# Substitutions in a minibinder for a ferredoxin domain protein

An arginine projects from a loop of the target, a (2Fe-2S) ferredoxin domain-containing protein from Sphingomonadaceae. A glycine and a leucine precede it, and lysines elsewhere in the site add to its positive charge. A 93-residue minibinder meets this surface with two helices.

Target sequence: MTTVRSDWSRTVLVCAKCSKKLGGGFGPRGKTSLAKALRKELGVKLGRKAPIGIVEVKCLKVCPRGAVTVVDSNDSRTWQIVRAGAPLETVIDALGLDRPDLNGSSQVQHDSAILEA

Starting binder sequence: SSEELSEDEIEDKAEDIAEVLADGVMEGATTREDMEDVELDVKMYASPAVLKYIGIDAIVAKALLGLSEKELKKFLLKQAKSALKKVRKAAAS

All structures here are models, and the effects on binding are calculated from them rather than measured. Each design is compared with the parent, the best binder up to that point. Substitutions are always in the binder, and target residues are marked as such.

## The two helices and the target loop

Q: What happens with E9S+V20T, both in helix 1?

A: Predicted affinity decreases sharply, and the model cannot place the binder reliably. In the parent, E9 forms a salt bridge with target K20, and V20 rests against target L46. Serine removes a charge, while threonine puts a hydroxyl at a nonpolar contact. Either could be responsible.

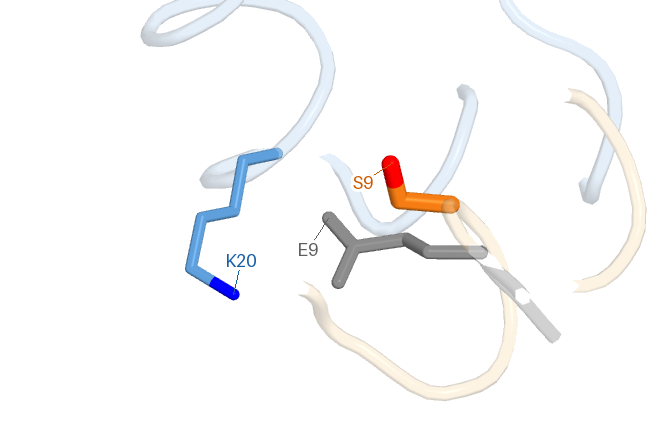
E9S near target K20, with the variant overlaid on the parent's pose, the old side chain gray, the new one orange and the target blue. Throughout, dashed lines are the polar contacts of just the one model drawn; the discussion ignores those that don't recur across predictions.

Q: How does M44L, in helix 2, compare with the parent?

A: It scores above the parent and is carried forward. M44 lies against target W8, G47 and R48. Leucine keeps W8 and G47 but gives up R48, and elsewhere binder D8 gains packing against target K31. A shorter, less flexible hydrophobic side chain may settle more readily beside the tryptophan ring.

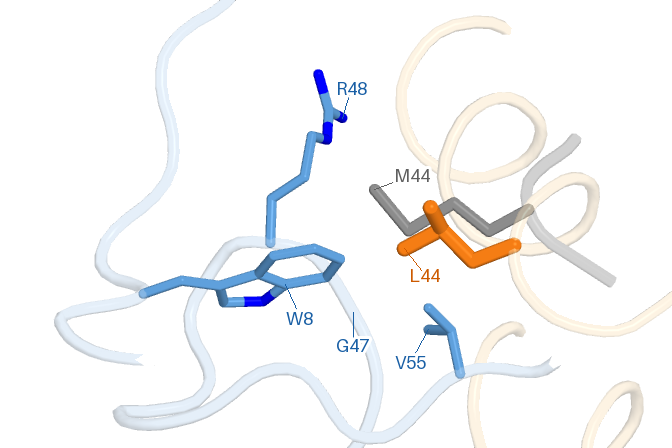
M44L with target W8, G47, R48 and V55.

Q: What does V20I do in helix 1?

A: The calculation strongly disfavors it. Isoleucine touches target L46 just as valine does, but other contacts shift: binder L44 trades target G47 for V55, binder L40 reaches target V4, and binder D8 loses its packing with target K31. The extra carbon may nudge the helices out of position, though these shifts hardly explain so large a drop.

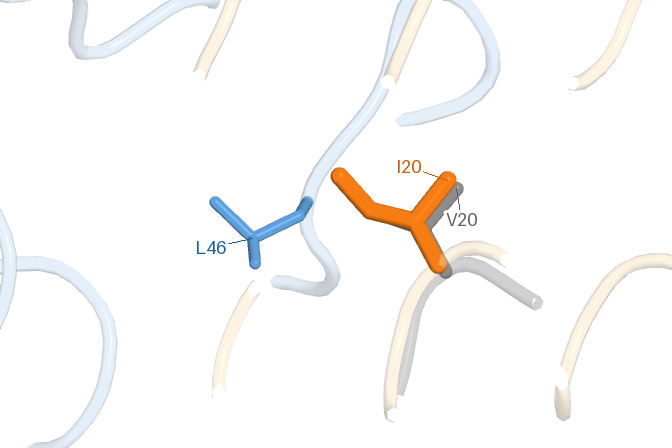
V20I beside target L46.

Q: How does Y45W, a larger ring in helix 2, fare?

A: The predicted effect is strongly negative, and no dependable binding arrangement emerges. Y45 lies against target R39, L46 and G47 and forms a hydrogen bond to the G47 backbone. Tryptophan is bulkier and lacks the hydroxyl, so it probably cannot combine the same packing and bonding.

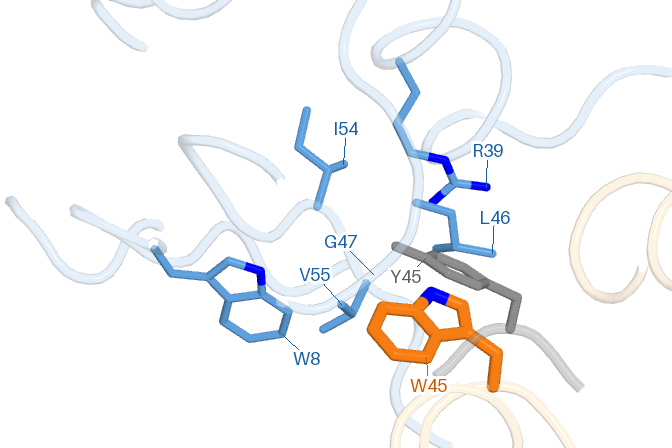
Y45W among target W8, R39, L46, G47, I54 and V55.

Q: What if L44Q makes position 44 polar?

A: The design scores far below the parent, with the binder's placement uncertain. L44 covers target W8 and G47. Glutamine is of similar size, but its amide needs hydrogen-bond partners, and burying it against this largely nonpolar surface is likely to be costly.

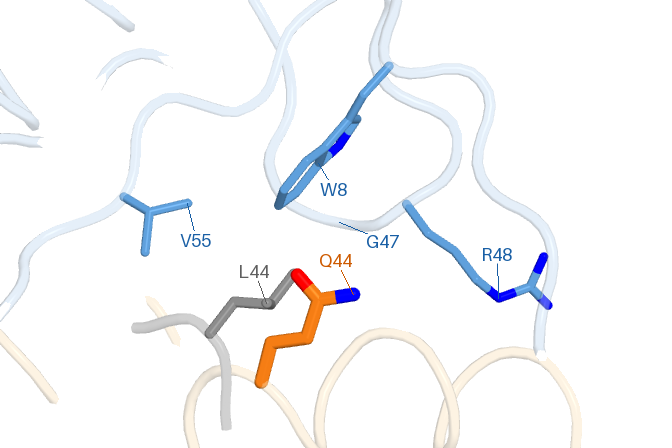
L44Q facing target W8, G47, R48 and V55.

Q: What follows from D12E+Y45F, a conservative substitution in each helix?

A: Predicted affinity decreases. E12 still touches and hydrogen-bonds to target K36 and S33, adding a bond to the S33 backbone, but loses the K36 salt bridge. F45 retains only target L46, losing its R39 and G47 contacts, including the backbone hydrogen bond. Binder D8 and E19 also lose packing with target K31 and L46, respectively. Both substitutions sacrifice a polar interaction, so the cost cannot be assigned to one.

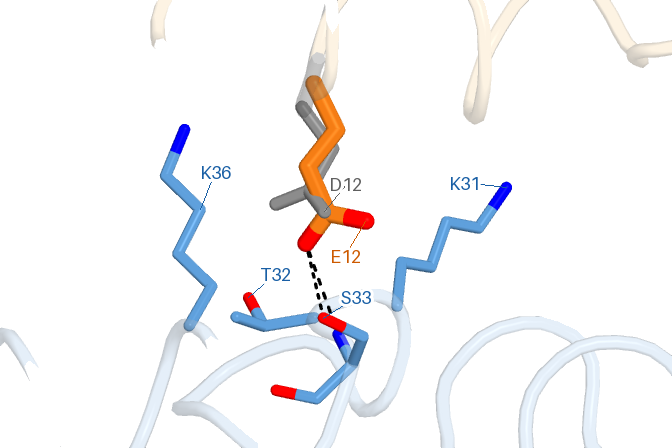
D12E with target K31, T32, S33 and K36.

Q: How does the calculation treat E9M+L44Y?

A: It disfavors the pair heavily and finds no convincing complex. Methionine cannot replace the salt bridge from E9 to target K20, and tyrosine may be too large for the space L44 fills at target W8 and G47. Their separate effects are unknown.

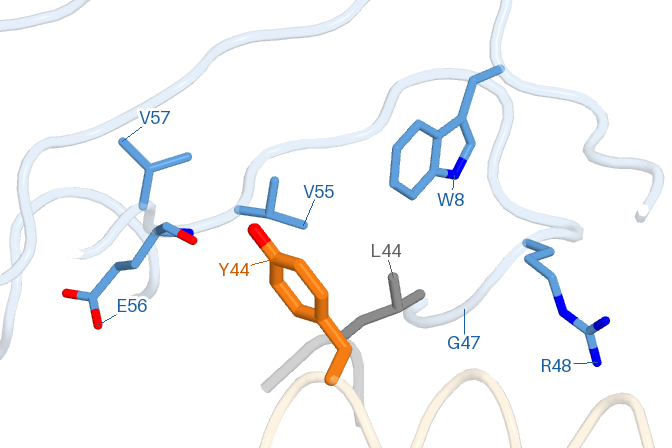
L44Y overlaid on the parent's pose, with nearby target residues including W8, G47 and R48.

Q: What comes of D12F+D37F, an aromatic ring in each helix?

A: Predicted affinity falls steeply, and the binding mode is unresolved. In the parent, D12 pairs with target K36 and hydrogen-bonds to target S33, while D37 pairs with target R48. Phenylalanine offers those partners neither charge nor side-chain hydrogen bonds, which plausibly loosens both helices at once.

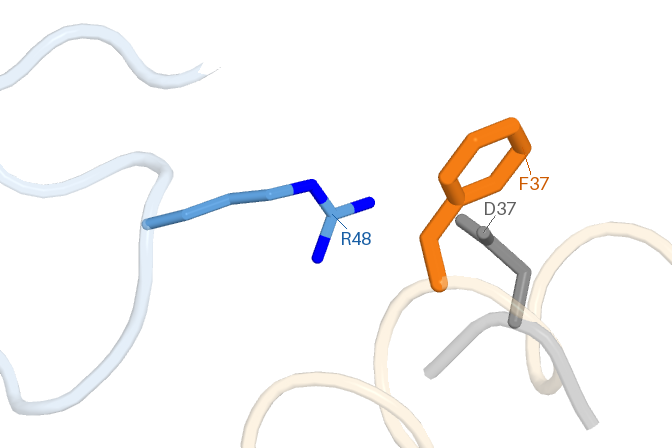
D37F beside target R48.

Q: Where does L40K, in helix 2, score?

A: Far below the parent, and without a trustworthy pose. L40 leans on target R48, whose long side chain offers some nonpolar surface. Lysine would bring a positive charge next to that arginine, making repulsion a likely cause.

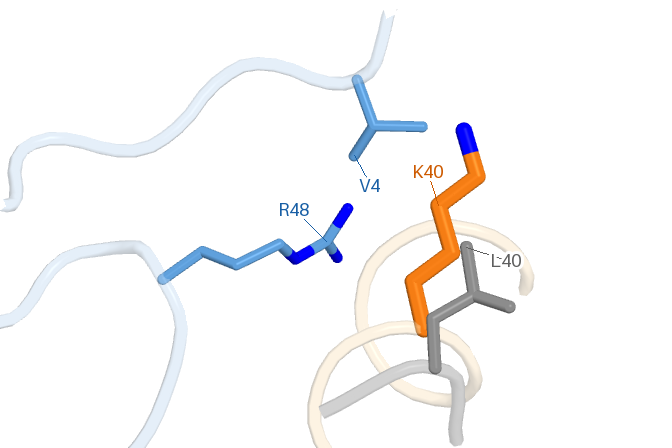
L40K overlaid on the parent's pose, near target V4 and R48.

## Helix 1 and the N-terminal loop

Q: What is the effect of E15W in helix 1?

A: The predicted effect is negative. E15 lies along target K36 and forms a salt bridge with it, whereas tryptophan only grazes the lysine. Binder L40 gains contact with target V4, but this apparently does not make up for the lost charge pair.

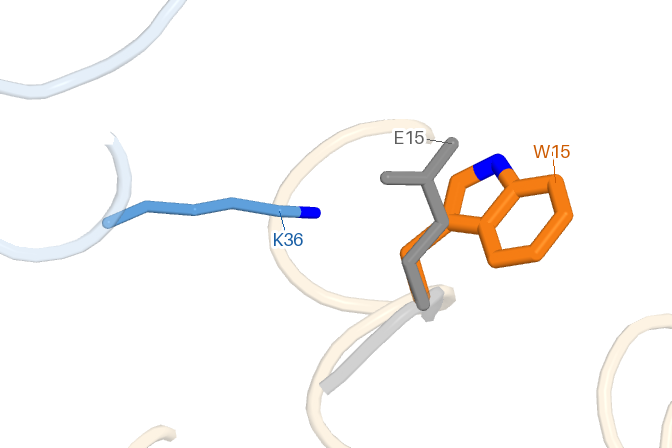
E15W next to target K36.

Q: How does S2D+E4D, in the N-terminal loop, fare?

A: Predicted affinity increases, and both substitutions join M44L in the parent. S2 only brushes target K20, and D2 has no lasting partner. D4 keeps the backbone hydrogen bond that E4 makes to target K20, while binder L40 gains contact with target V4. Extra negative charge may suit this basic site, but the contacts offer no clear explanation, and neither substitution can be credited alone.

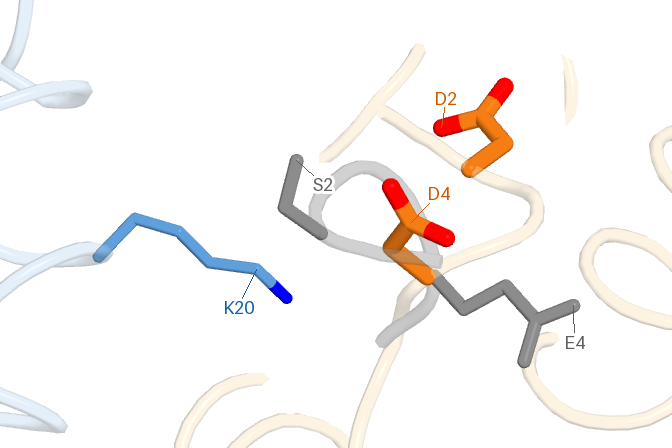
S2D+E4D with target K20.

Q: What happens when D16E lengthens an acid in helix 1?

A: The design is strongly disfavored by the calculation. D16 forms salt bridges with target K36 and R39 and nestles against target K36 and L46. Glutamate keeps R39 and L46 but lets go of K36, and binder D12 loses its backbone hydrogen bond to that lysine too. The shorter aspartate seems to hold its charge where both basic residues can share it.

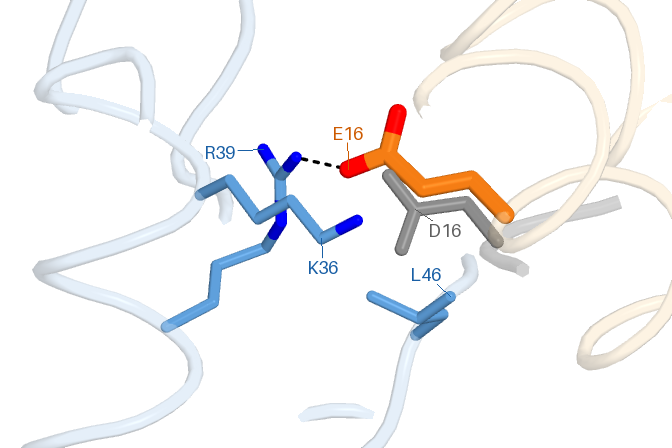
D16E among target K36, R39 and L46.

Q: What does D2S+E3D do in the N-terminal loop?

A: It scores below the parent. Neither position holds a persistent target contact before or after, and binder E27 even gains a salt bridge with target K45, so the contacts do not explain the result. Losing the charge at position 2 could matter, but E3D prevents a clean test.

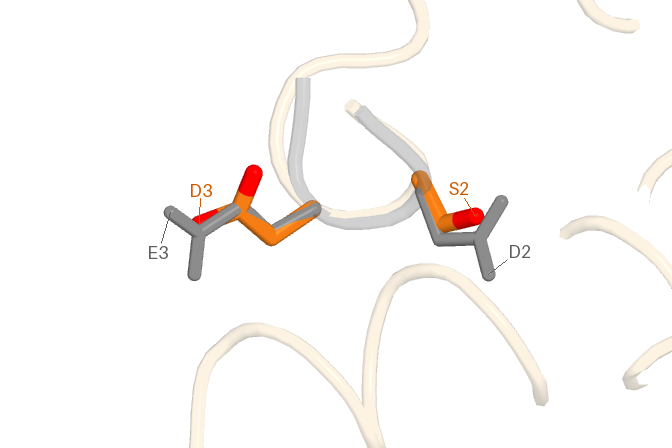
D2S+E3D, with no target residue close enough to be drawn.

## The target loop and the basic residues around it

Q: How does Y45W fare now that the parent carries S2D+E4D?

A: Predicted affinity again decreases sharply. This time the model shows W45 touching only target L46, without tyrosine's packing on target R39 and G47 or its hydrogen bond to the G47 backbone. Binder E19 also loses target L46, and binder E27 loses its salt bridge with target K49. This supports the idea that tyrosine's shape and hydroxyl suit the loop.

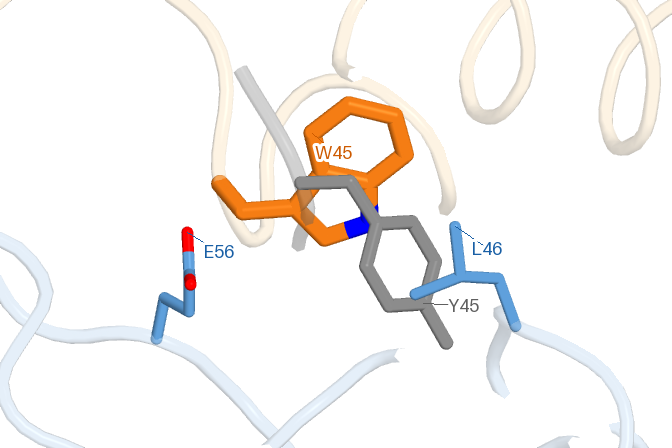
Y45W near target L46 and E56, with the parent binder overlaid on the new pose.

Q: What results from S6D+D16W, in the N-terminal loop and helix 1?

A: The predicted effect is large and negative, leaving no well-defined complex. S6 has only a glancing contact with target K20, while D16 engages target K36, R39 and L46. Replacing that small acid with a bulky ring is the likelier cause, although this design does not isolate it.

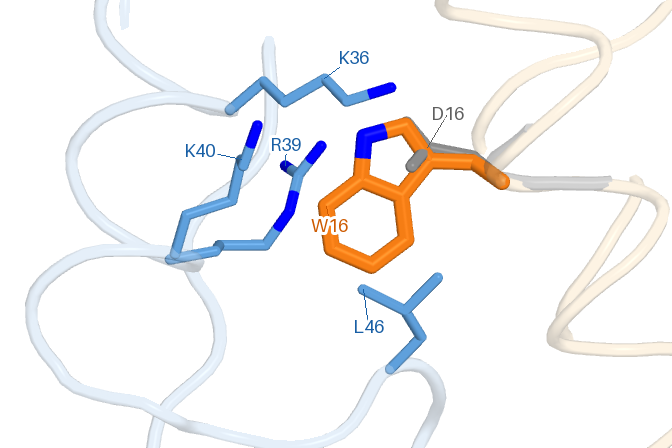
D16W overlaid on the parent's pose, with target K36, R39, K40 and L46.

Q: How does E9Q+E27D, toward opposite ends of helix 1, compare?

A: The calculation disfavors it. E9 has both packing and a salt bridge with target K20, which the neutral Q9 scarcely reaches. D27 preserves the salt bridge to target K49, and binder D4 exchanges its backbone hydrogen bond to target K20 for a salt bridge. The contacts point toward position 9, without ruling out a cost from E27D.

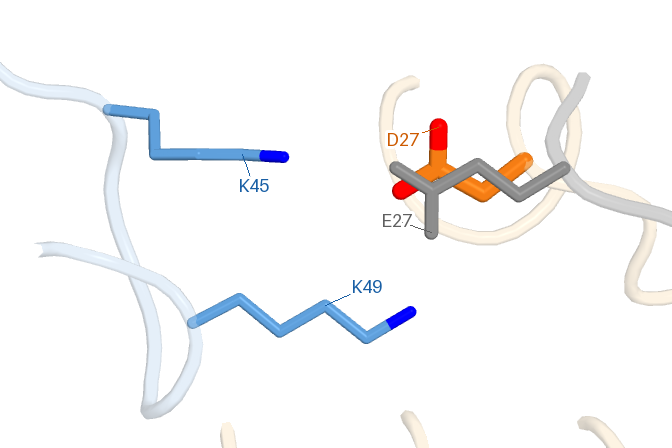
E27D near target K45 and K49.

Q: What if D41K reverses a charge in helix 2?

A: The design scores far below the parent, and the model cannot settle on how it would bind. D41 sits against target G47 and holds target R48 through a salt bridge and a hydrogen bond to its backbone. Lysine cannot accept that bond and would be expected to repel the arginine.

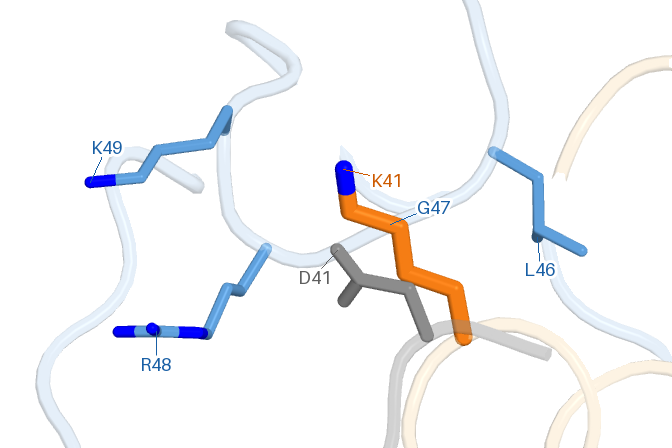
D41K with target L46, G47, R48 and K49.

Q: What if E9R reverses a charge in helix 1?

A: Predicted affinity decreases. The packing and salt bridge with target K20 disappear, and R9 pairs with target E56 instead. Binder D4 picks up a salt bridge to target K20, while binder D12 gains a hydrogen bond to target S33 and loses packing with target K36. The new pairings may cushion the loss without repaying it.

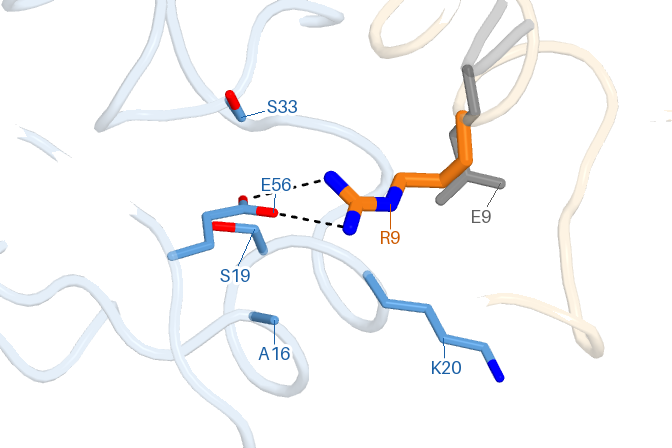
E9R among target A16, S19, K20, S33 and E56.

## The whole interface

The best design overall carries S2D+E4D+M44L. It scores far above the starting binder, and its interface is modelled with confidence.

Final binder sequence: SDEDLSEDEIEDKAEDIAEVLADGVMEGATTREDMEDVELDVKLYASPAVLKYIGIDAIVAKALLGLSEKELKKFLLKQAKSALKKVRKAAAS

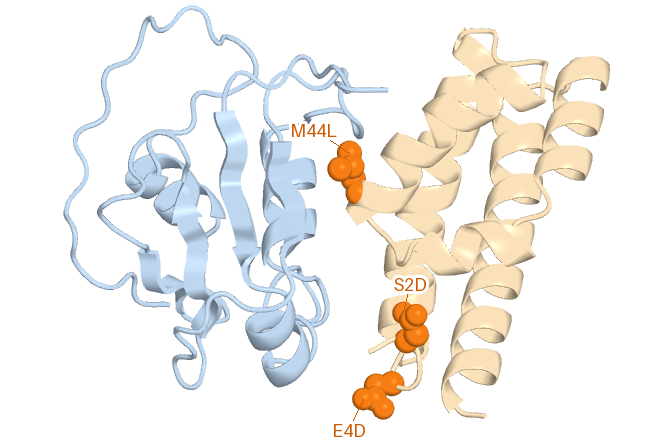
The final complex, with the target pale blue, the binder pale orange and the side chains of S2D+E4D+M44L as orange spheres.

The predictions favor an acidic binder face matched to the target's basic residues. In helix 1, D8 pairs with target K31, E9 with target K20, D12 and E15 with target K36, and E27 with target K49. Position 16 favors aspartate over glutamate, apparently because it spans target K36 and R39. In helix 2, D37 and D41 hold target R48. Aspartates at positions 2 and 4 are favored as a pair, for reasons that remain uncertain.

Among these charges, the predictions favor closely fitted packing: valine at 20 against target L46, leucine at 40 against target V4 and R48, leucine at 44 against target W8 and G47, and tyrosine at 45 bonding to the target G47 backbone.

They argue against removing or reversing the interface acids, placing lysine near target R48, making position 44 polar, and putting tryptophan at 15 or 45. Size deserves as much care as charge, since a single extra carbon at position 16 or 20 greatly lowers predicted affinity.